The target was a protein identified as Secreted protein.

Target sequence: MQTASALARPAHAQRTVDLEAEMAYWRQAHANGRLGRHGFSDYASLLKMGYDVYLAYPRATEAQLYRVLQESYHHLAPSLAVPWDEARWLVRHAWHHLQQSGRSH

Starting minibinder sequence: NSLFDINFSAKQMEGLYFAFIAARQEGIDFDRVYEKAAKDPKRLLRLADRIASYLDKGDLERAREVARELFRIAQ

The two are predicted to dock like this:
Amino acid sequence: MQTASALARPAHAQRTVDLEAEMAYWRQAHANGRLGRHGFSDYASLLKMGYDVYLAYPRATEAQLYRVLQESYHHLAPSLAVPWDEARWLVRHAWHHLQQSGRSH
Amino acid sequence: NSLFDINFSAKQMEGLYFAFIAARQEGIDFDRVYEKAAKDPKRLLRLADRIASYLDKGDLERAREVARELFRIAQ
Repeated sequence: MQTASALARPAHAQRTVDLEAEMAYWRQAHANGRLGRHGFSDYASLLKMGYDVYLAYPRATEAQLYRVLQESYHHLAPSLAVPWDEARWLVRHAWHHLQQSGRSH
Repeated sequence: NSLFDINFSAKQMEGLYFAFIAARQEGIDFDRVYEKAAKDPKRLLRLADRIASYLDKGDLERAREVARELFRIAQ
């Protein structure tokens, strides 16, 4: 299960990771009705979890990141208001959004 | 389990996520919709692109209309 990330330079360490900018984007998306029915703090918790996973495994494929996310979610599930089906779609969206933002730098 | 057989661009993923939210608002099981739509990946990607294009323009009503076209695949 080890991937190429164990042999590669940490690509994410060199980016200006503006998690504050990402969270501001998602807060605006929430205000615009682009997220689900939960309060923003519930979505923010999931987004933080997803970004933590993404940054921890800089060379992982999306499928590998998803497996890590699933394990993290299951460990925290009793405290999470957003169900897994919604959480996995939201976090996958956030990963793609961050990749696009990184390319724009 | 075939969630990752299709590579989505960031724009396409935004369109799909909008469709997921719209499906939940209408009581539609999006996982079932996705499973059936994924059998024709080119159509799914085109629908995702169209949704995202309307989202870029701020036209949520047309984005939702395209999402409903996607939902009909499962019906």

Every structure and binding outcome described here was computed, not measured in an experiment.

The first mutant, Y34F in binder helix 2, left predicted binding essentially unchanged. Both rings lay against target W89, suggesting that the hydroxyl contributed little. The starting design remained the running best.

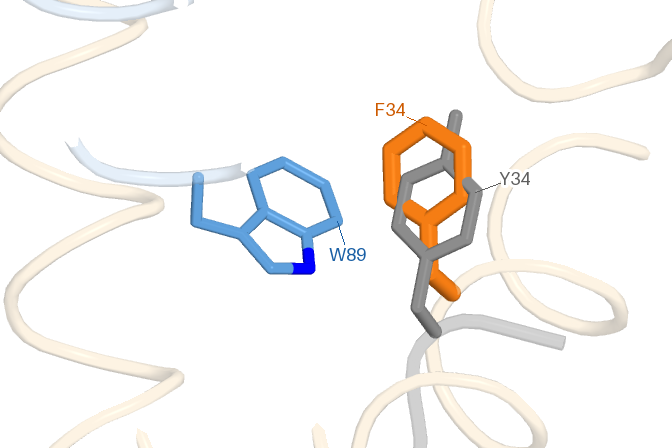
Y34F beside target W89, with the old side chain gray, the new one orange and target residues blue. Dashes in these pictures mark polar contacts in a single prediction; the text goes by what most predictions agree on, which may be fewer bonds.

Y17E, in helix 1, ranked far lower. The tyrosine had nestled among target L35, W89, L90 and H93, a largely nonpolar patch probably ill suited to a carboxylate. The mutant could not be placed reliably on the target, so its contacts were unknown.

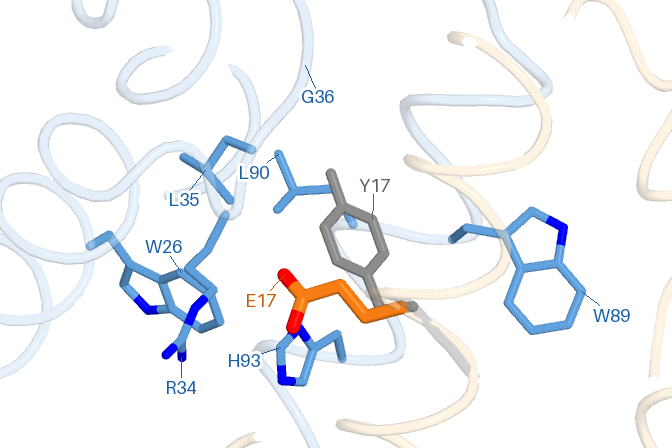
Y17E, overlaid on the earlier design's pose, near target L35, W89, L90 and H93.

With Y17L, predicted affinity decreased sharply, and again no dependable binding arrangement emerged. Leucine is nonpolar but smaller than tyrosine and not aromatic, so hydrophobicity alone appeared insufficient here.

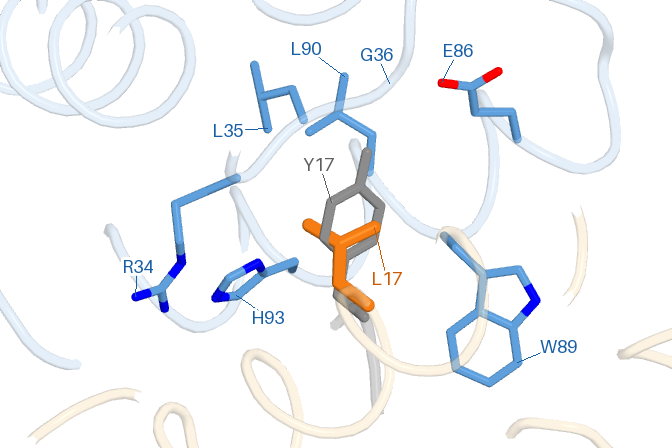
Y17L with target L35, W89, L90 and H93.

The mutant combining S2N in the N-terminal loop with L55Y in helix 3 came out ahead in the prediction. Position 2 made no lasting target contact in either form. Whereas binder L55 had only grazed target R34, Y55 lay against it and hydrogen-bonded to its backbone. That longer, polar-tipped side chain was the likelier contributor, although neither substitution was tested alone. Both entered the running best.

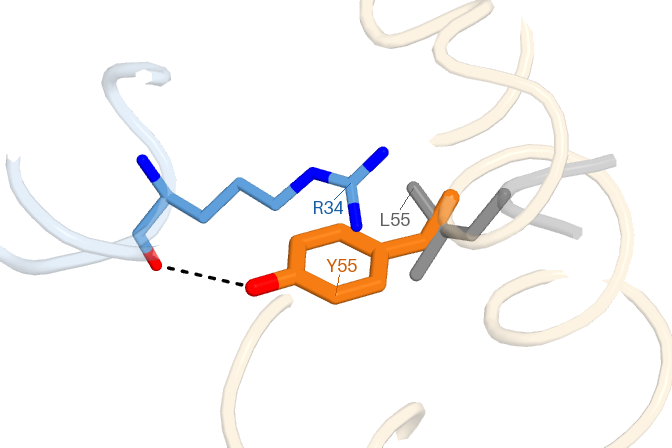
L55Y beside target R34.

F20M, in helix 1, was expected to enhance affinity greatly. The phenylalanine had touched target D85, E86 and W89. Methionine retained E86 and W89, while binder R24 gained packing against E86. A flexible chain may have fitted between the tryptophan and the acidic residues better than a rigid ring. F20M was carried forward alongside S2N and L55Y.

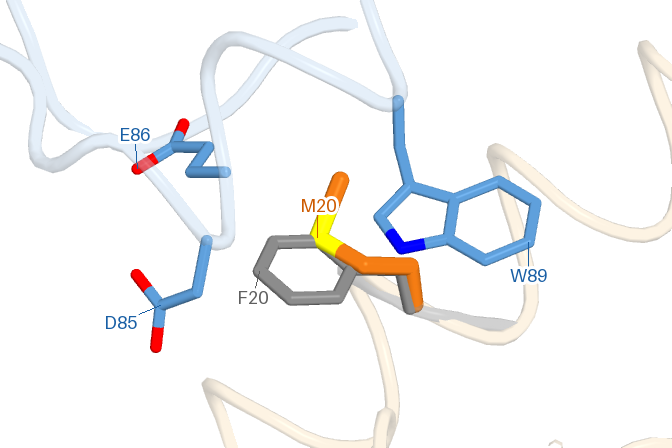
F20M with target D85, E86 and W89.

Pairing L3A in the loop with A10E in helix 1 greatly reduced predicted binding relative to the new running best. Shortening binder L3 removed its contact with target Y66. Binder E10 kept alanine's contacts with target H96 and Q100, reached H97 and hydrogen-bonded to H93. The lost nonpolar contact, the cost of partly burying a charge, or both may have outweighed these additions.

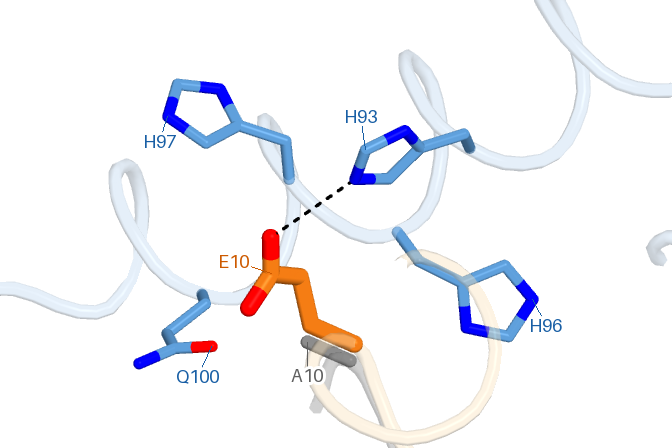
A10E with target H93, H96, H97 and Q100.

The helix 1 mutant L16F ranked lower than the running best. Leucine and phenylalanine both rested on target W89, so the contacts did not explain the difference.

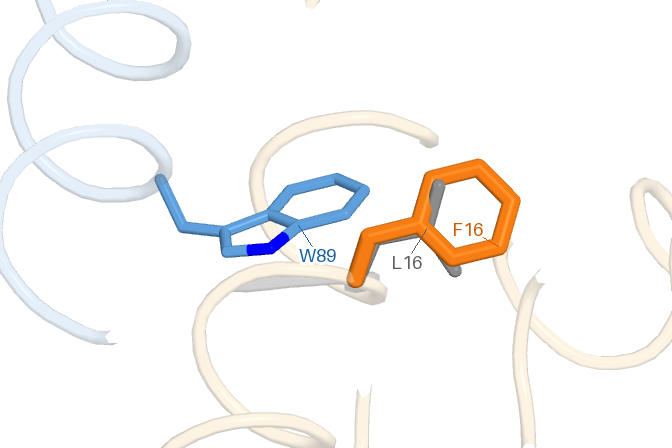
L16F beside target W89.

Together, the loop substitutions F4Y and N7D were expected to reduce affinity substantially. Tyrosine met the same target residues as phenylalanine (E62, A63, Y66 and R92), and position 7 still had no stable partner, but binder L3 lost its hold on target Y66. The added hydroxyl or the new charge may have shifted the loop.

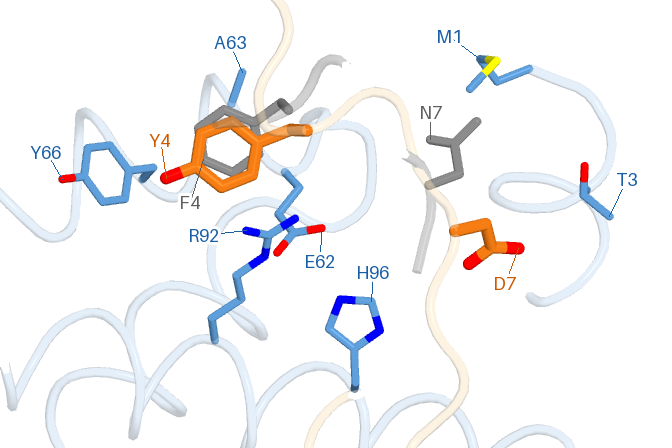
F4Y and N7D near target E62, A63, Y66 and R92.

A mutant carrying M20R and the reversion Y55L came out far behind in the prediction. Binder R20 still touched target E86 and W89 and added a salt bridge to E86, while binder Y17 gained a hydrogen bond to the backbone of target L35. However, binder L55 touched target R34 without a hydrogen bond, binder L16 left target W89, and binder R24 lay near the like-charged target R37. These costs plausibly exceeded the gains, but could not be assigned to one substitution.

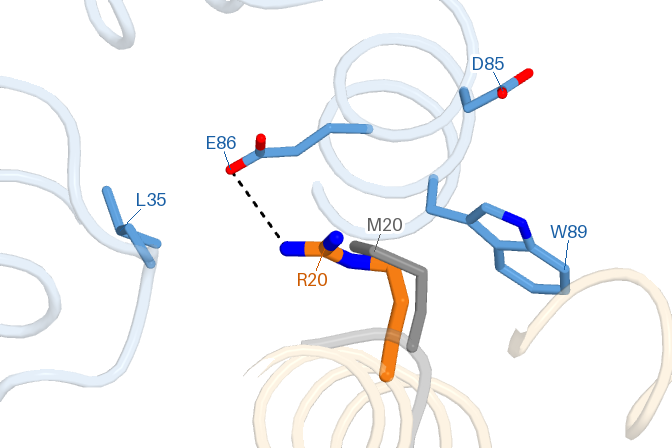
M20R with target L35, D85, E86 and W89.

For Y17F with R24H, both in helix 1, predicted affinity decreased steeply. Phenylalanine preserved the tyrosine's packing partners, and binder L3 gained contact with target W89. Histidine, shorter than arginine and mostly neutral, lost the salt bridges to target D85 and E86 and only brushed the latter. This pointed to R24H, without excluding a role for the missing hydroxyl.

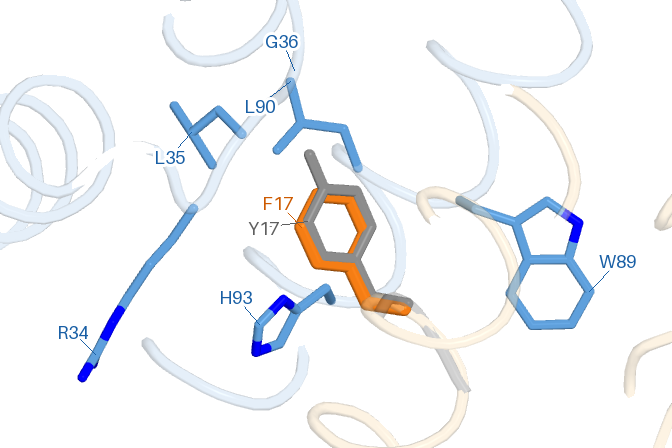
Y17F with target L35, W89, L90 and H93.

N7M in the loop, combined with F30V in helix 2, ranked much lower. Position 7 still found no consistent partner, and valine lost the contact that binder F30 had made with target W89. Binder L3 also exchanged target Y66 for W89. Removing an aromatic neighbor of the tryptophan was a plausible cause, though it was not isolated.

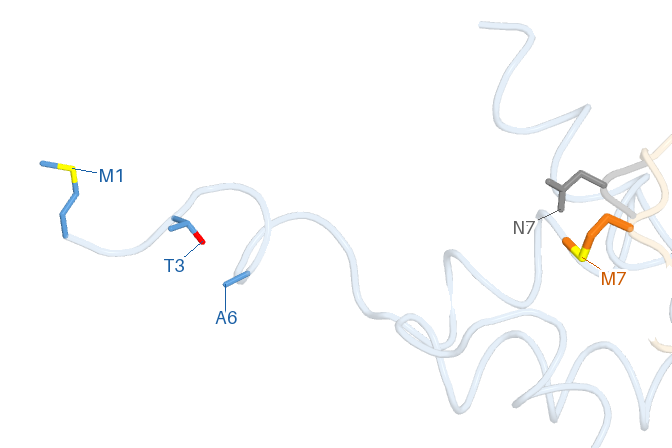
N7M near target M1, T3 and A6.

Predicted binding was strongly reduced by Y17W. The larger ring kept target L35, W89, L90 and H93 and also reached R34, so no lost contact explained the result. Taken with the glutamate and leucine mutants, it suggested a site sensitive to shape as well as polarity.

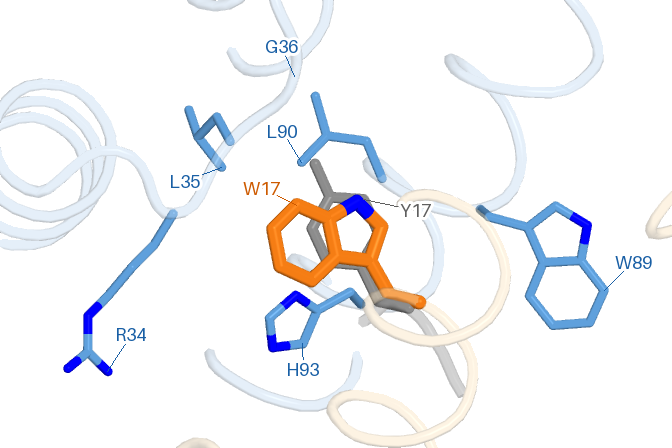
Y17W with target R34, L35, W89, L90 and H93.

M13H, in helix 1, fell far behind the running best in the prediction. Methionine had stretched across target W89, R92, H93 and H96. Histidine touched only H96, hydrogen-bonding to it, while the backbone of binder F8 lost its own bond to that residue. The new polar contact was apparently a poor exchange for broad packing.

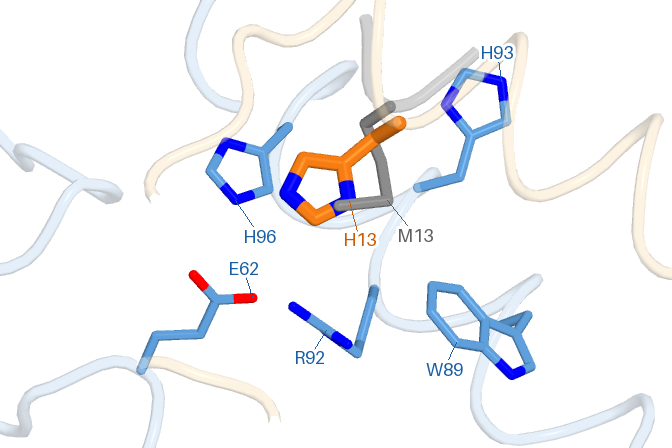
M13H with target W89, R92, H93 and H96.

At the same position, M13T was expected to reduce affinity greatly. Threonine retained target R92, H93 and H96 but not W89, probably because it was too short. Binder F8 again lost its backbone bond to target H96. New contacts from binder L3 to target W89 and from binder F8 to target R92 did not appear to compensate.

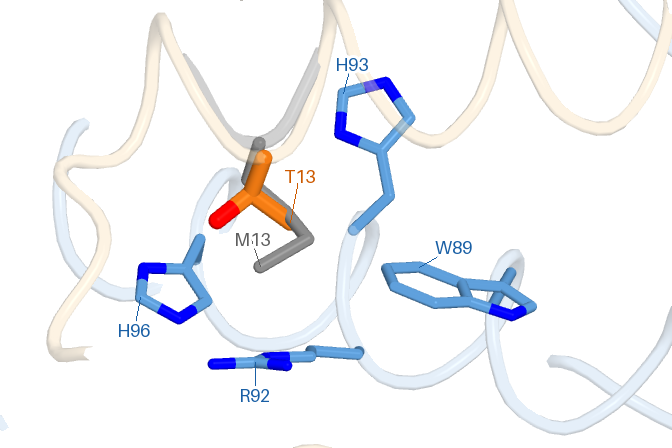
M13T with target W89, R92, H93 and H96.

The mutant bearing F4I and Y17N ranked far lower. It replaced the loop ring beside target Y66 and the helix 1 ring beside target L35 and W89 with smaller side chains. Either loss could have mattered, but the modelled complex was too uncertain to show new contacts.

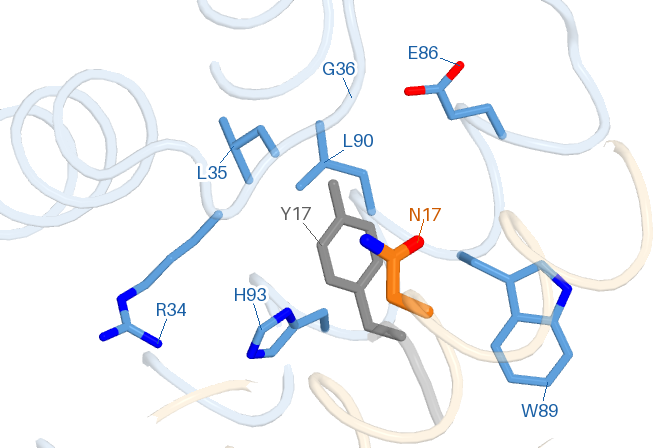
Y17N with target L35, W89, L90 and H93.

With D56E in helix 3, predicted binding was about the same. Neither residue engaged the target steadily, and the charge was conserved. The substitution was not carried forward.

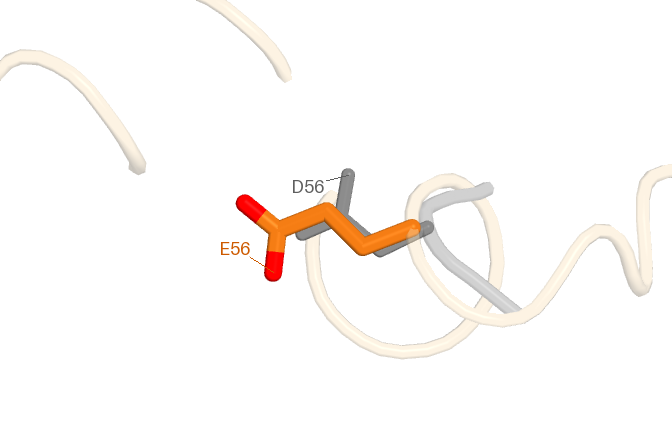
D56E, with no target residue near enough to be drawn.

Introducing K11Y and E14Y into helix 1 sharply decreased predicted affinity. Position 11 had no persistent target contact before or after. Binder Y14 kept the glutamate's contact with target H93 and added packing and a hydrogen bond to target R34. The contacts did not account for the decline, although removing a negative charge near that arginine may have contributed.

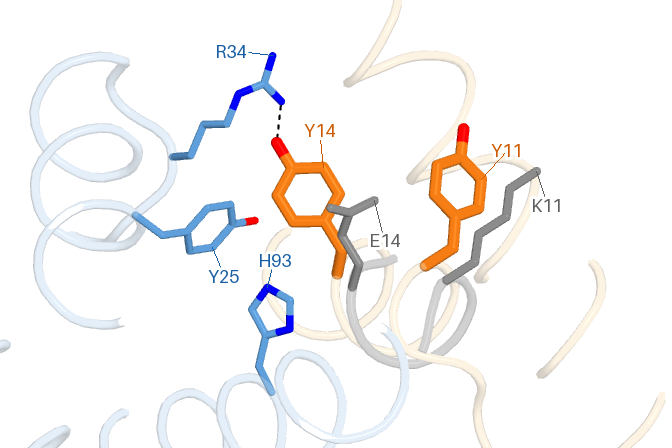
E14Y and K11Y with target Y25, R34 and H93.

M13E came out far behind in the prediction. Glutamate formed a salt bridge with target R92 and kept H93 and H96, but lost W89. Binder L3 and F8 gained contacts with target W89 and R92, respectively, while binder A10 left target H96 and binder Y55 lost its hydrogen bond to target R34. Every replacement tried at position 13 was more polar and gave up W89, suggesting that methionine's nonpolar reach mattered.

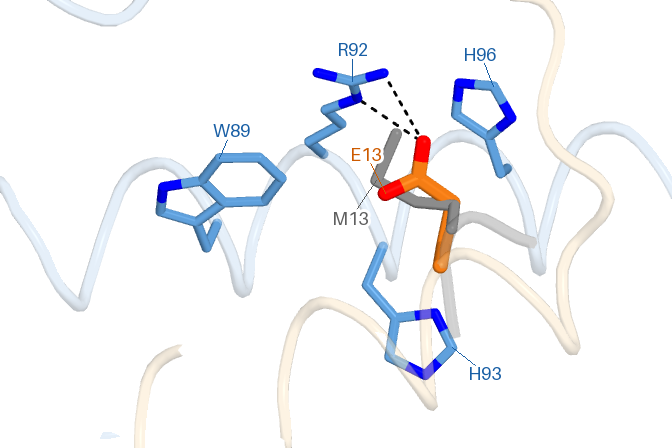
M13E with target W89, R92, H93 and H96.

The best design overall carried S2N, F20M and L55Y. It ranked far higher than the starting design, and its interface was predicted with confidence.

Final sequence: NNLFDINFSAKQMEGLYFAMIAARQEGIDFDRVYEKAAKDPKRLLRLADRIASYYDKGDLERAREVARELFRIAQ

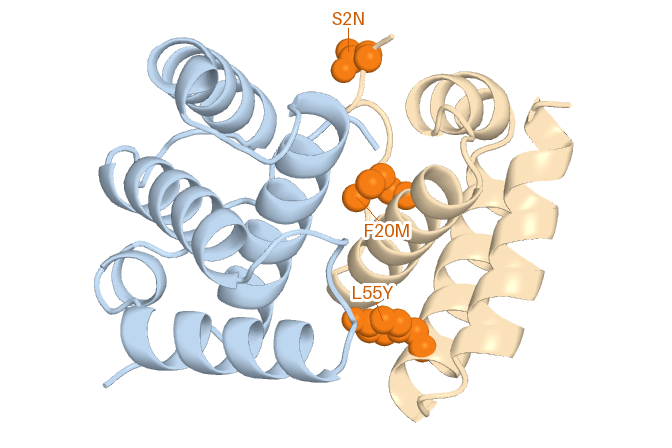
The final complex, with the target pale blue, the binder pale orange and the S2N, F20M and L55Y side chains as orange spheres.

The predictions favored a binder that surrounded target W89 with well-fitted, largely nonpolar side chains: methionine at 13 and 20, leucine at 16, tyrosine at 17, phenylalanine at 30, and tyrosine or phenylalanine at 34. Complementary charges bordered this core, with binder R24 meeting target D85 and E86, and binder D31 pairing with target R88 and hydrogen-bonding to W89. Farther out, the preferred design placed its nonpolar L3 and F4 against target Y66, its F8 backbone and small A10 against target H96, and its Y55 against target R34.

The predictions disfavored polar residues at binder position 13, a smaller or bulkier side chain at 17, and phenylalanine at 16 or 20. Paired substitutions also argued, less conclusively, against shortening binder L3, R24 or F30. An added hydrogen bond or salt bridge did not improve predicted binding in mutants that also gave up packing around target W89.